How does a small protein grip a surface where oily and polar side chains lie side by side? The target here, a STAS domain-containing protein from Saccharibacillus, presents a largely helical site that mixes methionine, leucine and aromatic rings with glutamate, glutamine and serine. A binder must cover the nonpolar groups while compensating any polar group that it takes away from water.

The target sequence is: MTEKYNVEVDRAKKLFIATVGGFFQMSDAEGFALKFMQEGSTIQASEYTLVVDASGLATVKQDLLDMLEQAFQMYMTLGFKKIYMVESKSAITSIQIRKIAEKTHFSGELVKSLDDVK

The starting design, a 74-residue minibinder, is: SEEEIVEAAKEVISLGGDEFVPFFLMVLEGKDAERLLKNFNGSEVKVILDQAILHKFPEELVNVVREEVRRKGQ

Predicted structure:
């Protein structure tokens, strides 16, 4: 089955890279949470930059929006040195993300592409 | 699977990564939390409770965790 998410650690660049894409179902969100926890246990967040790459994320179903909001809140509490979020190429999904970022007072920097991550 | 989720949460707690526990709590909201929490020991459920309160999870879930803490503290 093709995964709609991945989490990888770049230890040389100190990046914790969480990638999400496609149309998420609840099972995809659960798998992402599992992978995030597994990879998170291998590092000290204060040494790493979190990159949430949502560039390929499609429209988020209404019943998953609360979970996405909770995820935004949690990203800010994990102790990462810096947080980037790559915006979705989908106009509808980009609006969803920006509304949630506003609602949660999200401290991460929204960027247009992964190339803008320093 | 539920087994993998429980084991990931226990590993996170054992390594001192308590801040990642809210991801486990998000998953618990759609499952039988009481049953899954029985897989954790007293110190682990105390961590889970602290994180549930800190991150303002729904009161129903917080109360399930609190009861398990009480049970394990007997």
């Amino acid at each position: 089955m093709t995964e709609k998410y991945n989490v990888e650690v770049d230890r040389a660049k100190k990046l914790f890279i969480a990638t999400v894409g496609g149309f998420f179902q609840m099972s995809d969100a659960e798998g992402f949470a599992l992978k995030f926890m597994q990879e998170g246990s291998t590092i000290q967040a204060s040494e790493y930059t979190l990159v949430v790459d949502a560039s390929g994320l499609a429209t988020v179903k209404q019943d998953l929006l609360d979970m996405l909001e909770q995820a935004f809140q949690m990203y800010m509490t994990l102790g990462f040195k810096k947080i980037y979020m790559v915006e979705s190429k989908s106009a509808i999904t980009s609006i969803q993300i920006r509304k949630i970022a506003e609602k949660t007072h999200f401290s991460g920097e929204l960027v247009k592409s992964l190339d803008d991550v320093k | 699977s539920e087994e993998e989720i429980v084991e990931a949460a226990k590993e996170v707690i054992s390594l001192g990564g308590d801040e990642f526990v809210p991801f486990f709590l998000m998953v618990l909201e759609g499952k039988d939390a009481e049953r899954l929490l029985k897989n954790f020991n007293g110190s682990e459920v105390k961590v889970i409770l602290d994180q549930a309160i800190l991150h303002k999870f729904p009161e129903e879930l917080v109360n399930v965790v609190r009861e398990e803490v009480r049970r394990k503290g007997q």

All structures, and all gains or losses in binding, come from computation and have not been checked by experiment. Each mutant is compared with the parent sequence, meaning the best design up to that point.

We begin with E29Q in helix 2 of the binder, where Glu29 hydrogen-bonds to the target's Gln70. The mutant ranks far higher. Gln29 keeps that bond, while the binder's Leu15 loses contact with the target's Ser41. The contacts alone do not explain the gain, but a neutral amide may cost less to withdraw from water than a carboxylate. E29Q is carried forward.

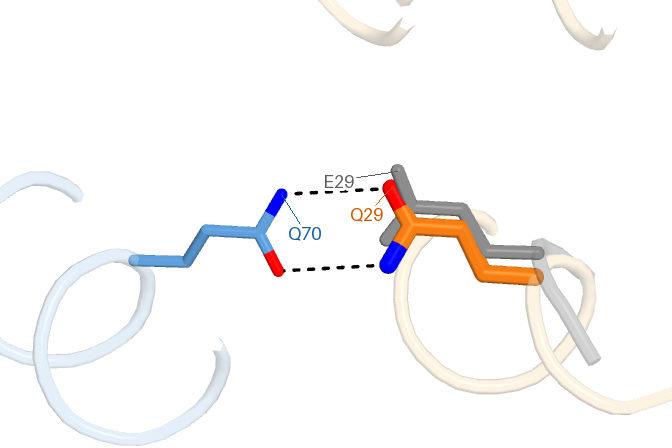
E29Q beside the target's Gln70, with the old side chain in gray, the new one in orange and the target in blue. These views use one predicted model apiece and draw its polar contacts as dashes; the discussion ignores those that don't recur across predictions.

F20D puts aspartate in place of a helix 2 ring that rests against the target's Phe36, Gly40 and Leu78. It is predicted to weaken binding greatly. No reliable arrangement of the complex emerges, probably because a short, charged side chain is a poor partner for this nonpolar patch.

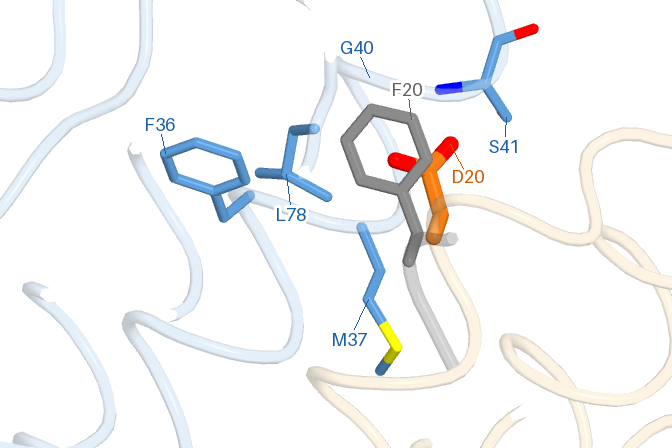
F20D with the target's Phe36, Met37, Gly40, Ser41 and Leu78.

One turn along the same helix, Phe24 lies against the target's Met37, and the mutation is F24R. This mutant comes out far behind in the prediction and cannot be placed on the target with confidence. The likely difficulty is that methionine offers nothing to compensate arginine's charge.

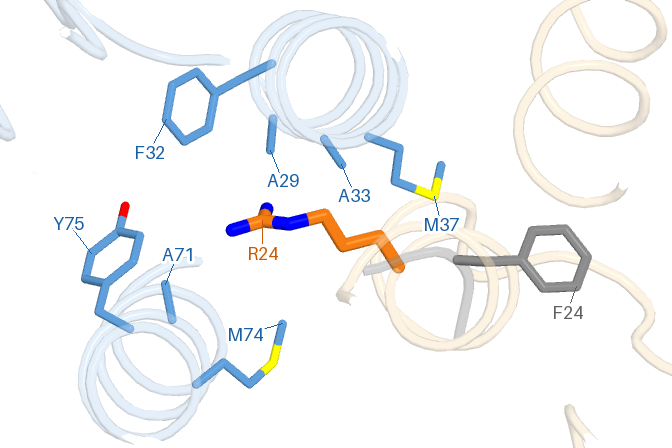
F24R laid onto the parent's pose, near target residues including Ala33, Met37, Met74 and Tyr75.

The next mutant combines E11Q and F23G. Glu11, in helix 1, only grazes the target's Ser41, whereas Phe23, in helix 2, sits among its Ala33, Phe36, Met37, Met74, Tyr75 and Leu78. The calculation strongly disfavors the pair and leaves the binding geometry uncertain. Glycine would vacate the ring's space and could loosen the helix, making F23G the likelier cause, although the two effects are not separated.

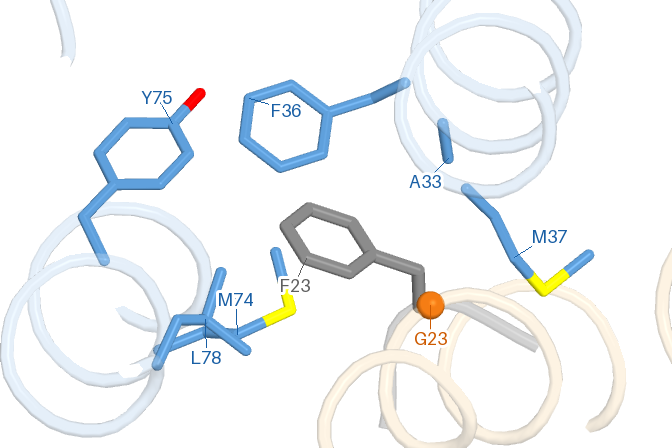
F23G among the target's Ala33, Phe36, Met37, Met74, Tyr75 and Leu78.

F24Q returns to the binder ring that covers the target's Met37, this time with a neutral amide. It underperforms in silico by a wide margin, with no dependable model of the complex. Since glutamine and arginine both fare poorly, charge cannot be the whole explanation, and the loss of a large hydrophobic surface probably matters.

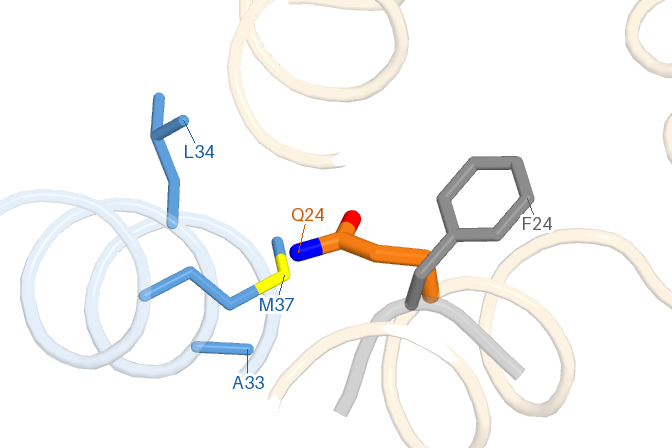
F24Q superimposed on the parent's pose, with the target's Ala33, Leu34 and Met37.

In a binder loop, F57A trims a phenylalanine that just brushes the target's Gln70. The mutant ranks lower. Ala57 has no lasting contact with the target. So light a touch hardly accounts for the result, and the ring may also help support the binder's own structure.

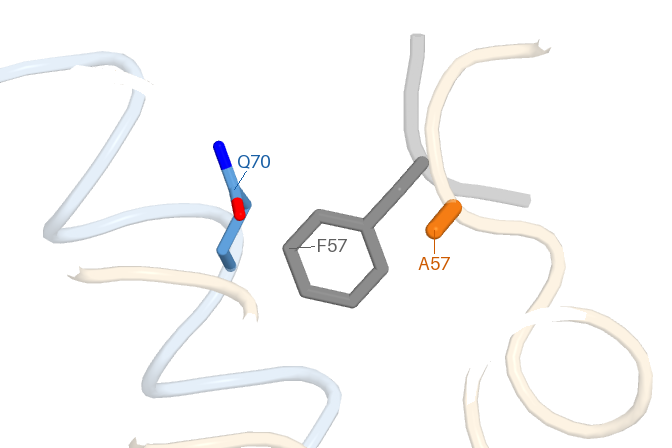
F57A near the target's Gln70.

His55, in the binder's helix 4, leans on the target's Thr77, and H55M replaces it with methionine. The calculation favors this change. Met55 retains the contact with Thr77 and also reaches the target's Met74, which suggests that a flexible, nonpolar chain fits this surface better than a polar ring. H55M joins E29Q in the parent sequence.

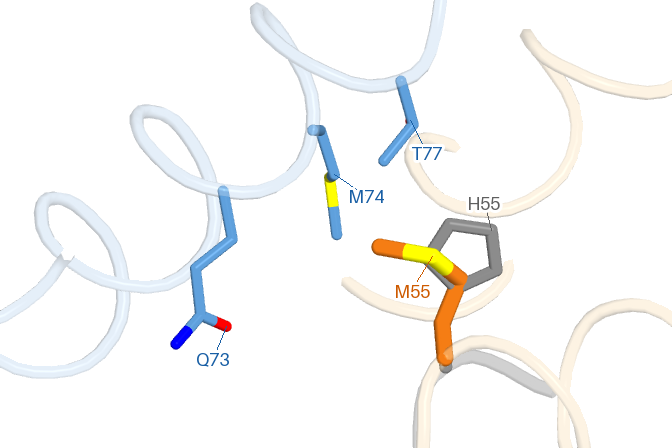
H55M with the target's Gln73, Met74 and Thr77.

Q29A shortens the binder glutamine that hydrogen-bonds to the target's Gln70. Binding is predicted to weaken. Ala29 makes no consistent contact, and although the binder's Phe57 now settles against Gln70, this apparently does not replace the bond. Glutamine thus beats both glutamate and alanine here, plausibly because it supplies a hydrogen bond without a charge.

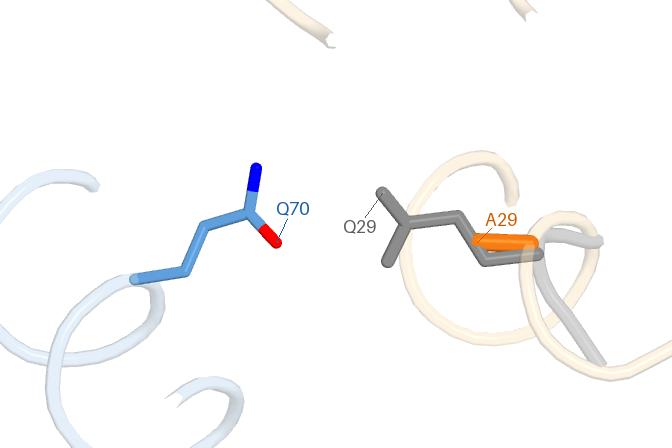
Q29A beside the target's Gln70.

V12E and F24W together alter Val12 in helix 1 and Phe24 in helix 2, both of which touch the target's Met37. The double mutant ranks far lower, and its position on the target is unresolved. A carboxylate beside methionine could be costly, and so could the extra bulk of tryptophan, but this mutant cannot tell us which matters.

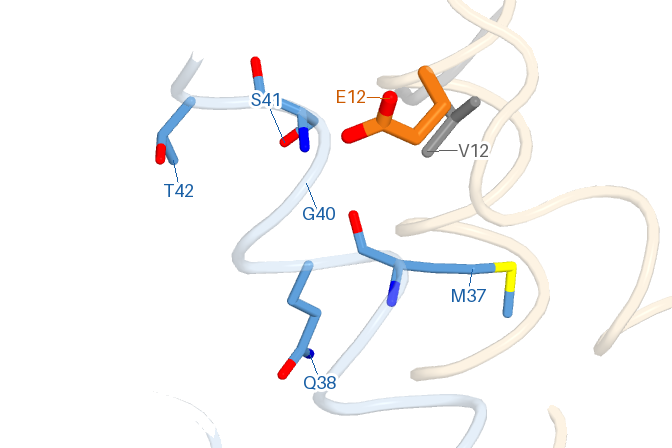
V12E laid onto the parent's pose, near target residues including Met37, Gln38 and Ser41.

F23D changes only the binder ring nestled between the target's Ala33, Phe36 and Met37 on one side and Met74, Tyr75 and Leu78 on the other. It is heavily disfavored by the calculation. There is no trustworthy complex to inspect, but aspartate would both fill less of this hydrophobic hollow and bring an unpaired charge into it.

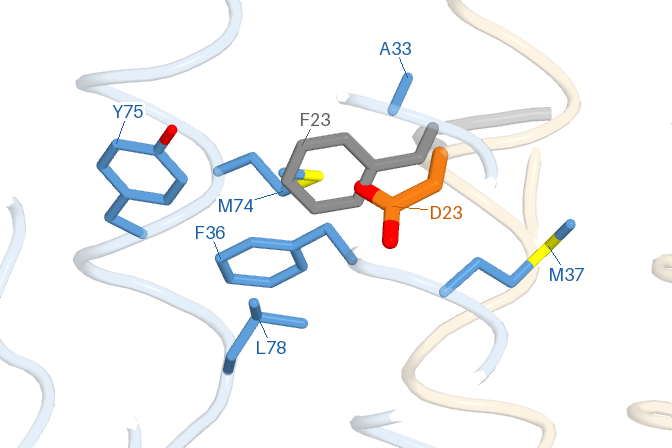
F23D surrounded by the target's Ala33, Phe36, Met37, Met74, Tyr75 and Leu78.

Now consider P22W with F23L. In helix 2, Pro22 touches the target's Met74, and its neighbor Phe23 occupies the hollow just described. The prediction puts this mutant far behind and gives it no well-defined binding mode. Leucine may fill the hollow poorly, or tryptophan may crowd the surface around Met74. Keeping both positions hydrophobic is evidently not enough.

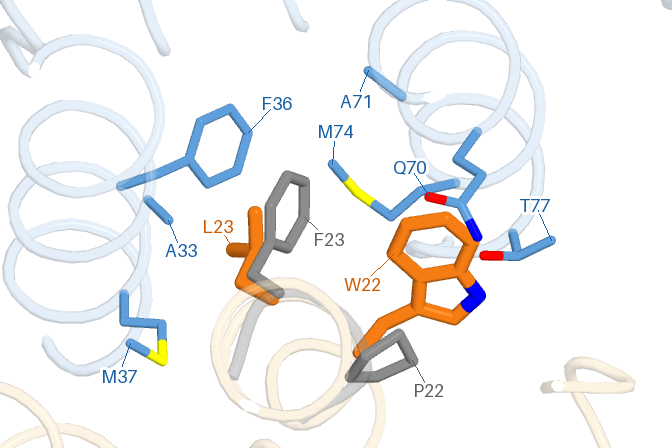
P22W and F23L with target residues including Phe36, Met37, Gln70 and Met74.

Near the start of helix 2, E19S replaces a glutamate that lies against the target's Leu78. The ranking is essentially unchanged. Ser19 still touches Leu78, and the binder's Phe20 gains a contact with the target's Phe80. The charge at position 19 seems to contribute little, and the parent sequence keeps Glu19.

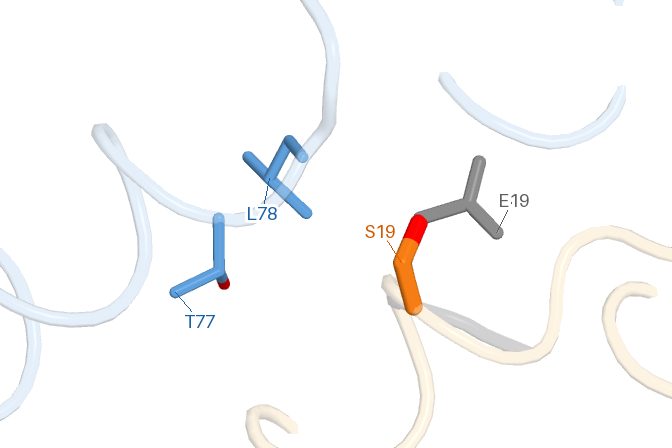
E19S beside the target's Thr77 and Leu78.

Lys31, in a binder loop, forms a salt bridge with the target's Glu30, and K31G removes its side chain. A large loss of binding is predicted. Gly31 has no stable contact with the target. The missing charge pair is the likely cause, perhaps compounded by a more flexible loop.

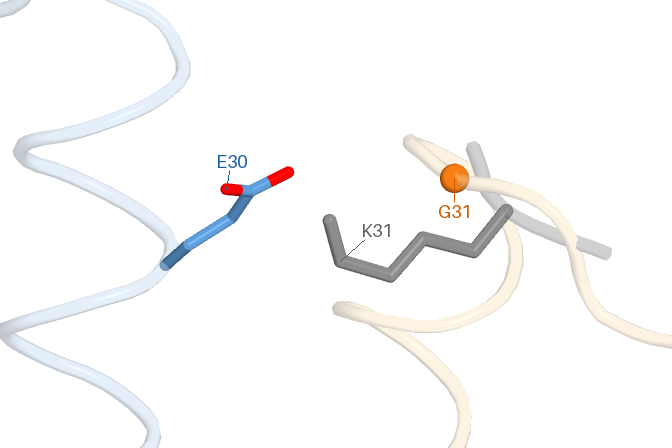
K31G near the target's Glu30.

K31N exchanges the same lysine, the partner of the target's Glu30, for a short amide. This mutant underperforms the parent sequence in silico. Asn31 does hydrogen-bond to Glu30, and the penalty is milder than with glycine, so a neutral bond appears to recover only part of what the salt bridge provides.

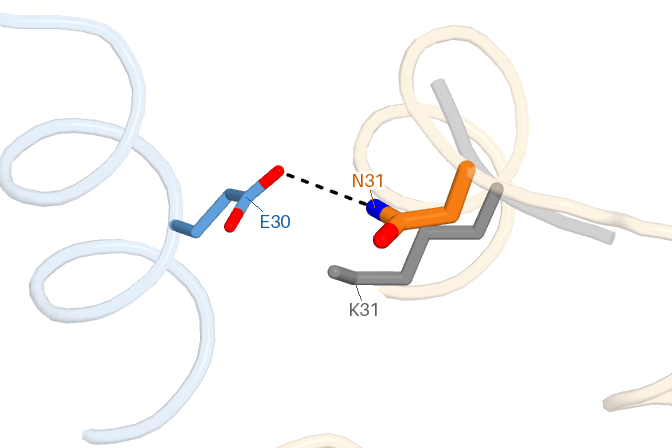
K31N beside the target's Glu30.

With F20L, the binder ring that meets the target's Phe36, Gly40 and Leu78 becomes a branched aliphatic chain. The mutant comes out far ahead in the prediction. Leu20 keeps those partners and adds the target's Ser41. Elsewhere, the binder's Ile5 gains contact with the target's Leu34, while the binder's Phe23 loses the target's Tyr75. Unlike aspartate, leucine preserves nonpolar character, and being smaller than phenylalanine it may let the helices seat more comfortably. F20L enters the parent sequence.

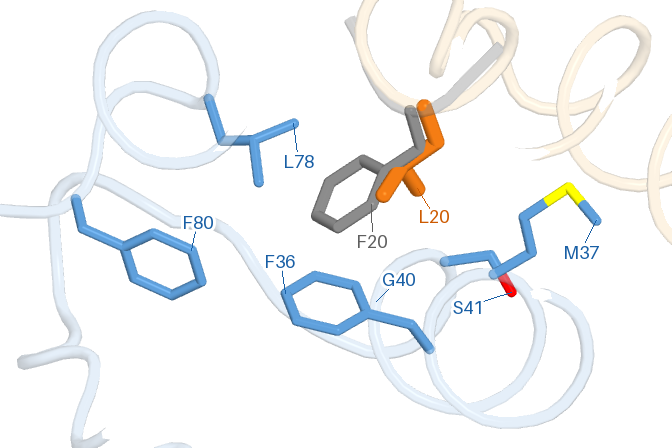
F20L with target residues including Phe36, Gly40, Ser41 and Leu78.

I5L and G17K are made together. Ile5, in helix 1, touches the target's Leu34, while Gly17, in a binder loop, has no regular partner. The pair is predicted to strengthen binding. Leu5 stays against Leu34, and Lys17 lies along the target's Ser41, hydrogen-bonding to its Gln44 and to the backbone of its Ile43. The binder's Phe23 regains the target's Tyr75, while Leu20 gives up the target's Ser41 and Leu78. The new lysine bonds are a plausible source of the gain, but neither mutation is tested alone. Both are carried forward.

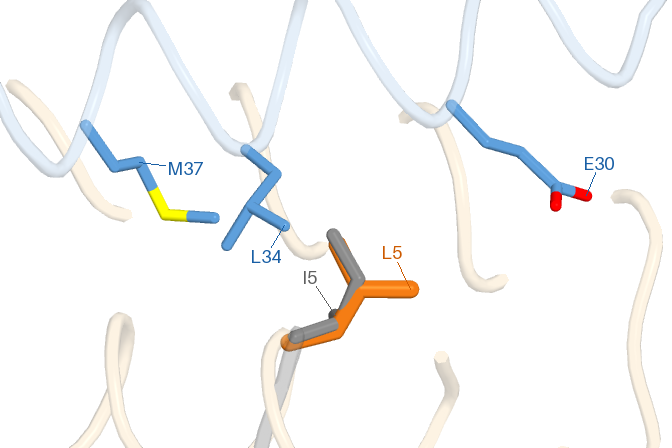
I5L near the target's Glu30, Leu34 and Met37.

V12M lengthens the helix 1 side chain that rests on the target's Met37. The calculation disfavors it, even though Met12 touches the target's Ser41 as well as Met37. The contacts do not explain the loss. Perhaps a long, flexible chain is harder to accommodate here than compact valine.

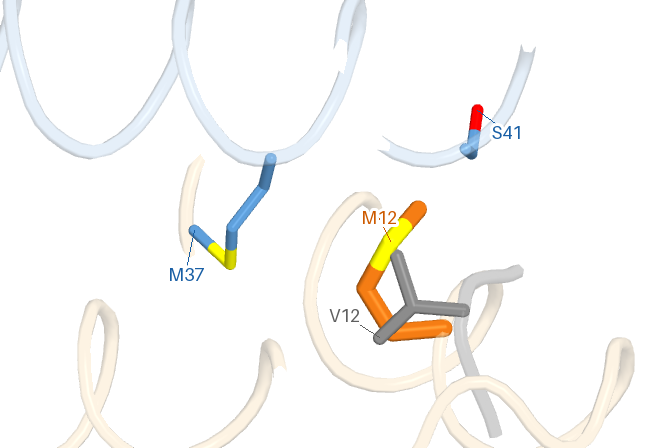
V12M with the target's Met37 and Ser41.

K56N alters a binder loop lysine that has no persistent contact with the target. It ranks about level with the parent sequence. Asn56 likewise finds no partner, consistent with a position that contributes little to the interface, and the mutation is not retained.

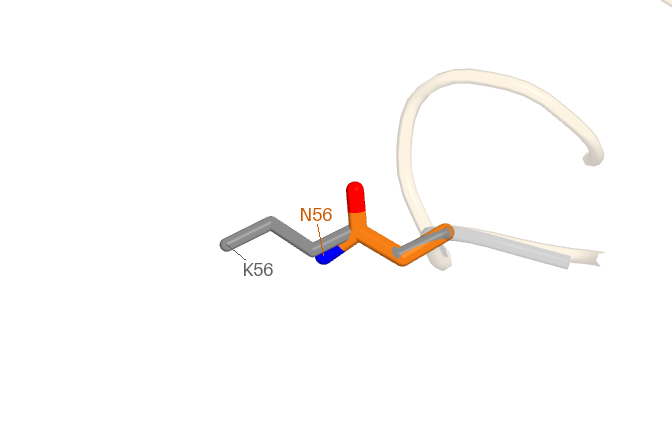
K56N, with no target residue close enough to be drawn.

The best design of the series carries I5L, G17K, F20L, E29Q and H55M. It ranks far higher than the starting design, and its interface is predicted with confidence.

Its sequence is: SEEELVEAAKEVISLGKDELVPFFLMVLQGKDAERLLKNFNGSEVKVILDQAILMKFPEELVNVVREEVRRKGQ

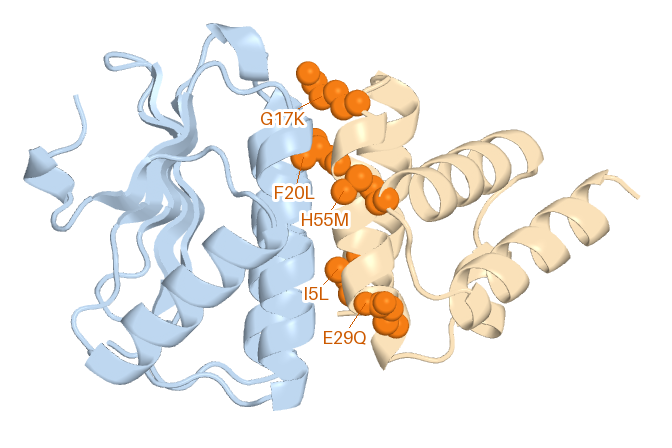
The whole final complex, with the target in pale blue, the binder in pale orange and the side chains that differ from the start as orange spheres.

For this target, the predictions favor a well-fitted hydrophobic center supplied mainly by the binder's helix 2. They prefer phenylalanine at binder position 23, in the hollow between the target's helices, and at position 24, over the target's Met37. At position 20, facing the target's Phe36 and Gly40, leucine is preferred to phenylalanine. Around this center, the binder does better with compact valine than methionine at position 12, and with methionine than histidine at position 55, against the target's Gln73, Met74 and Thr77. Its Phe57 is also worth keeping.

At the edges, the predictions favor polar groups matched to their partners: neutral glutamine at binder position 29 for the target's Gln70, and positively charged lysine at position 31 for the target's Glu30. The binder's Lys17, reaching the target's loop at Ile43 and Gln44, is favored in combination with Leu5, while binder positions 19 and 56 tolerate the polar replacements tried. The changes to avoid, by these calculations, are placing charged or polar side chains in the hydrophobic center, cutting back the side chains that bond to the target's Gln70 and Glu30, and adding bulk on the assumption that more contact must be better.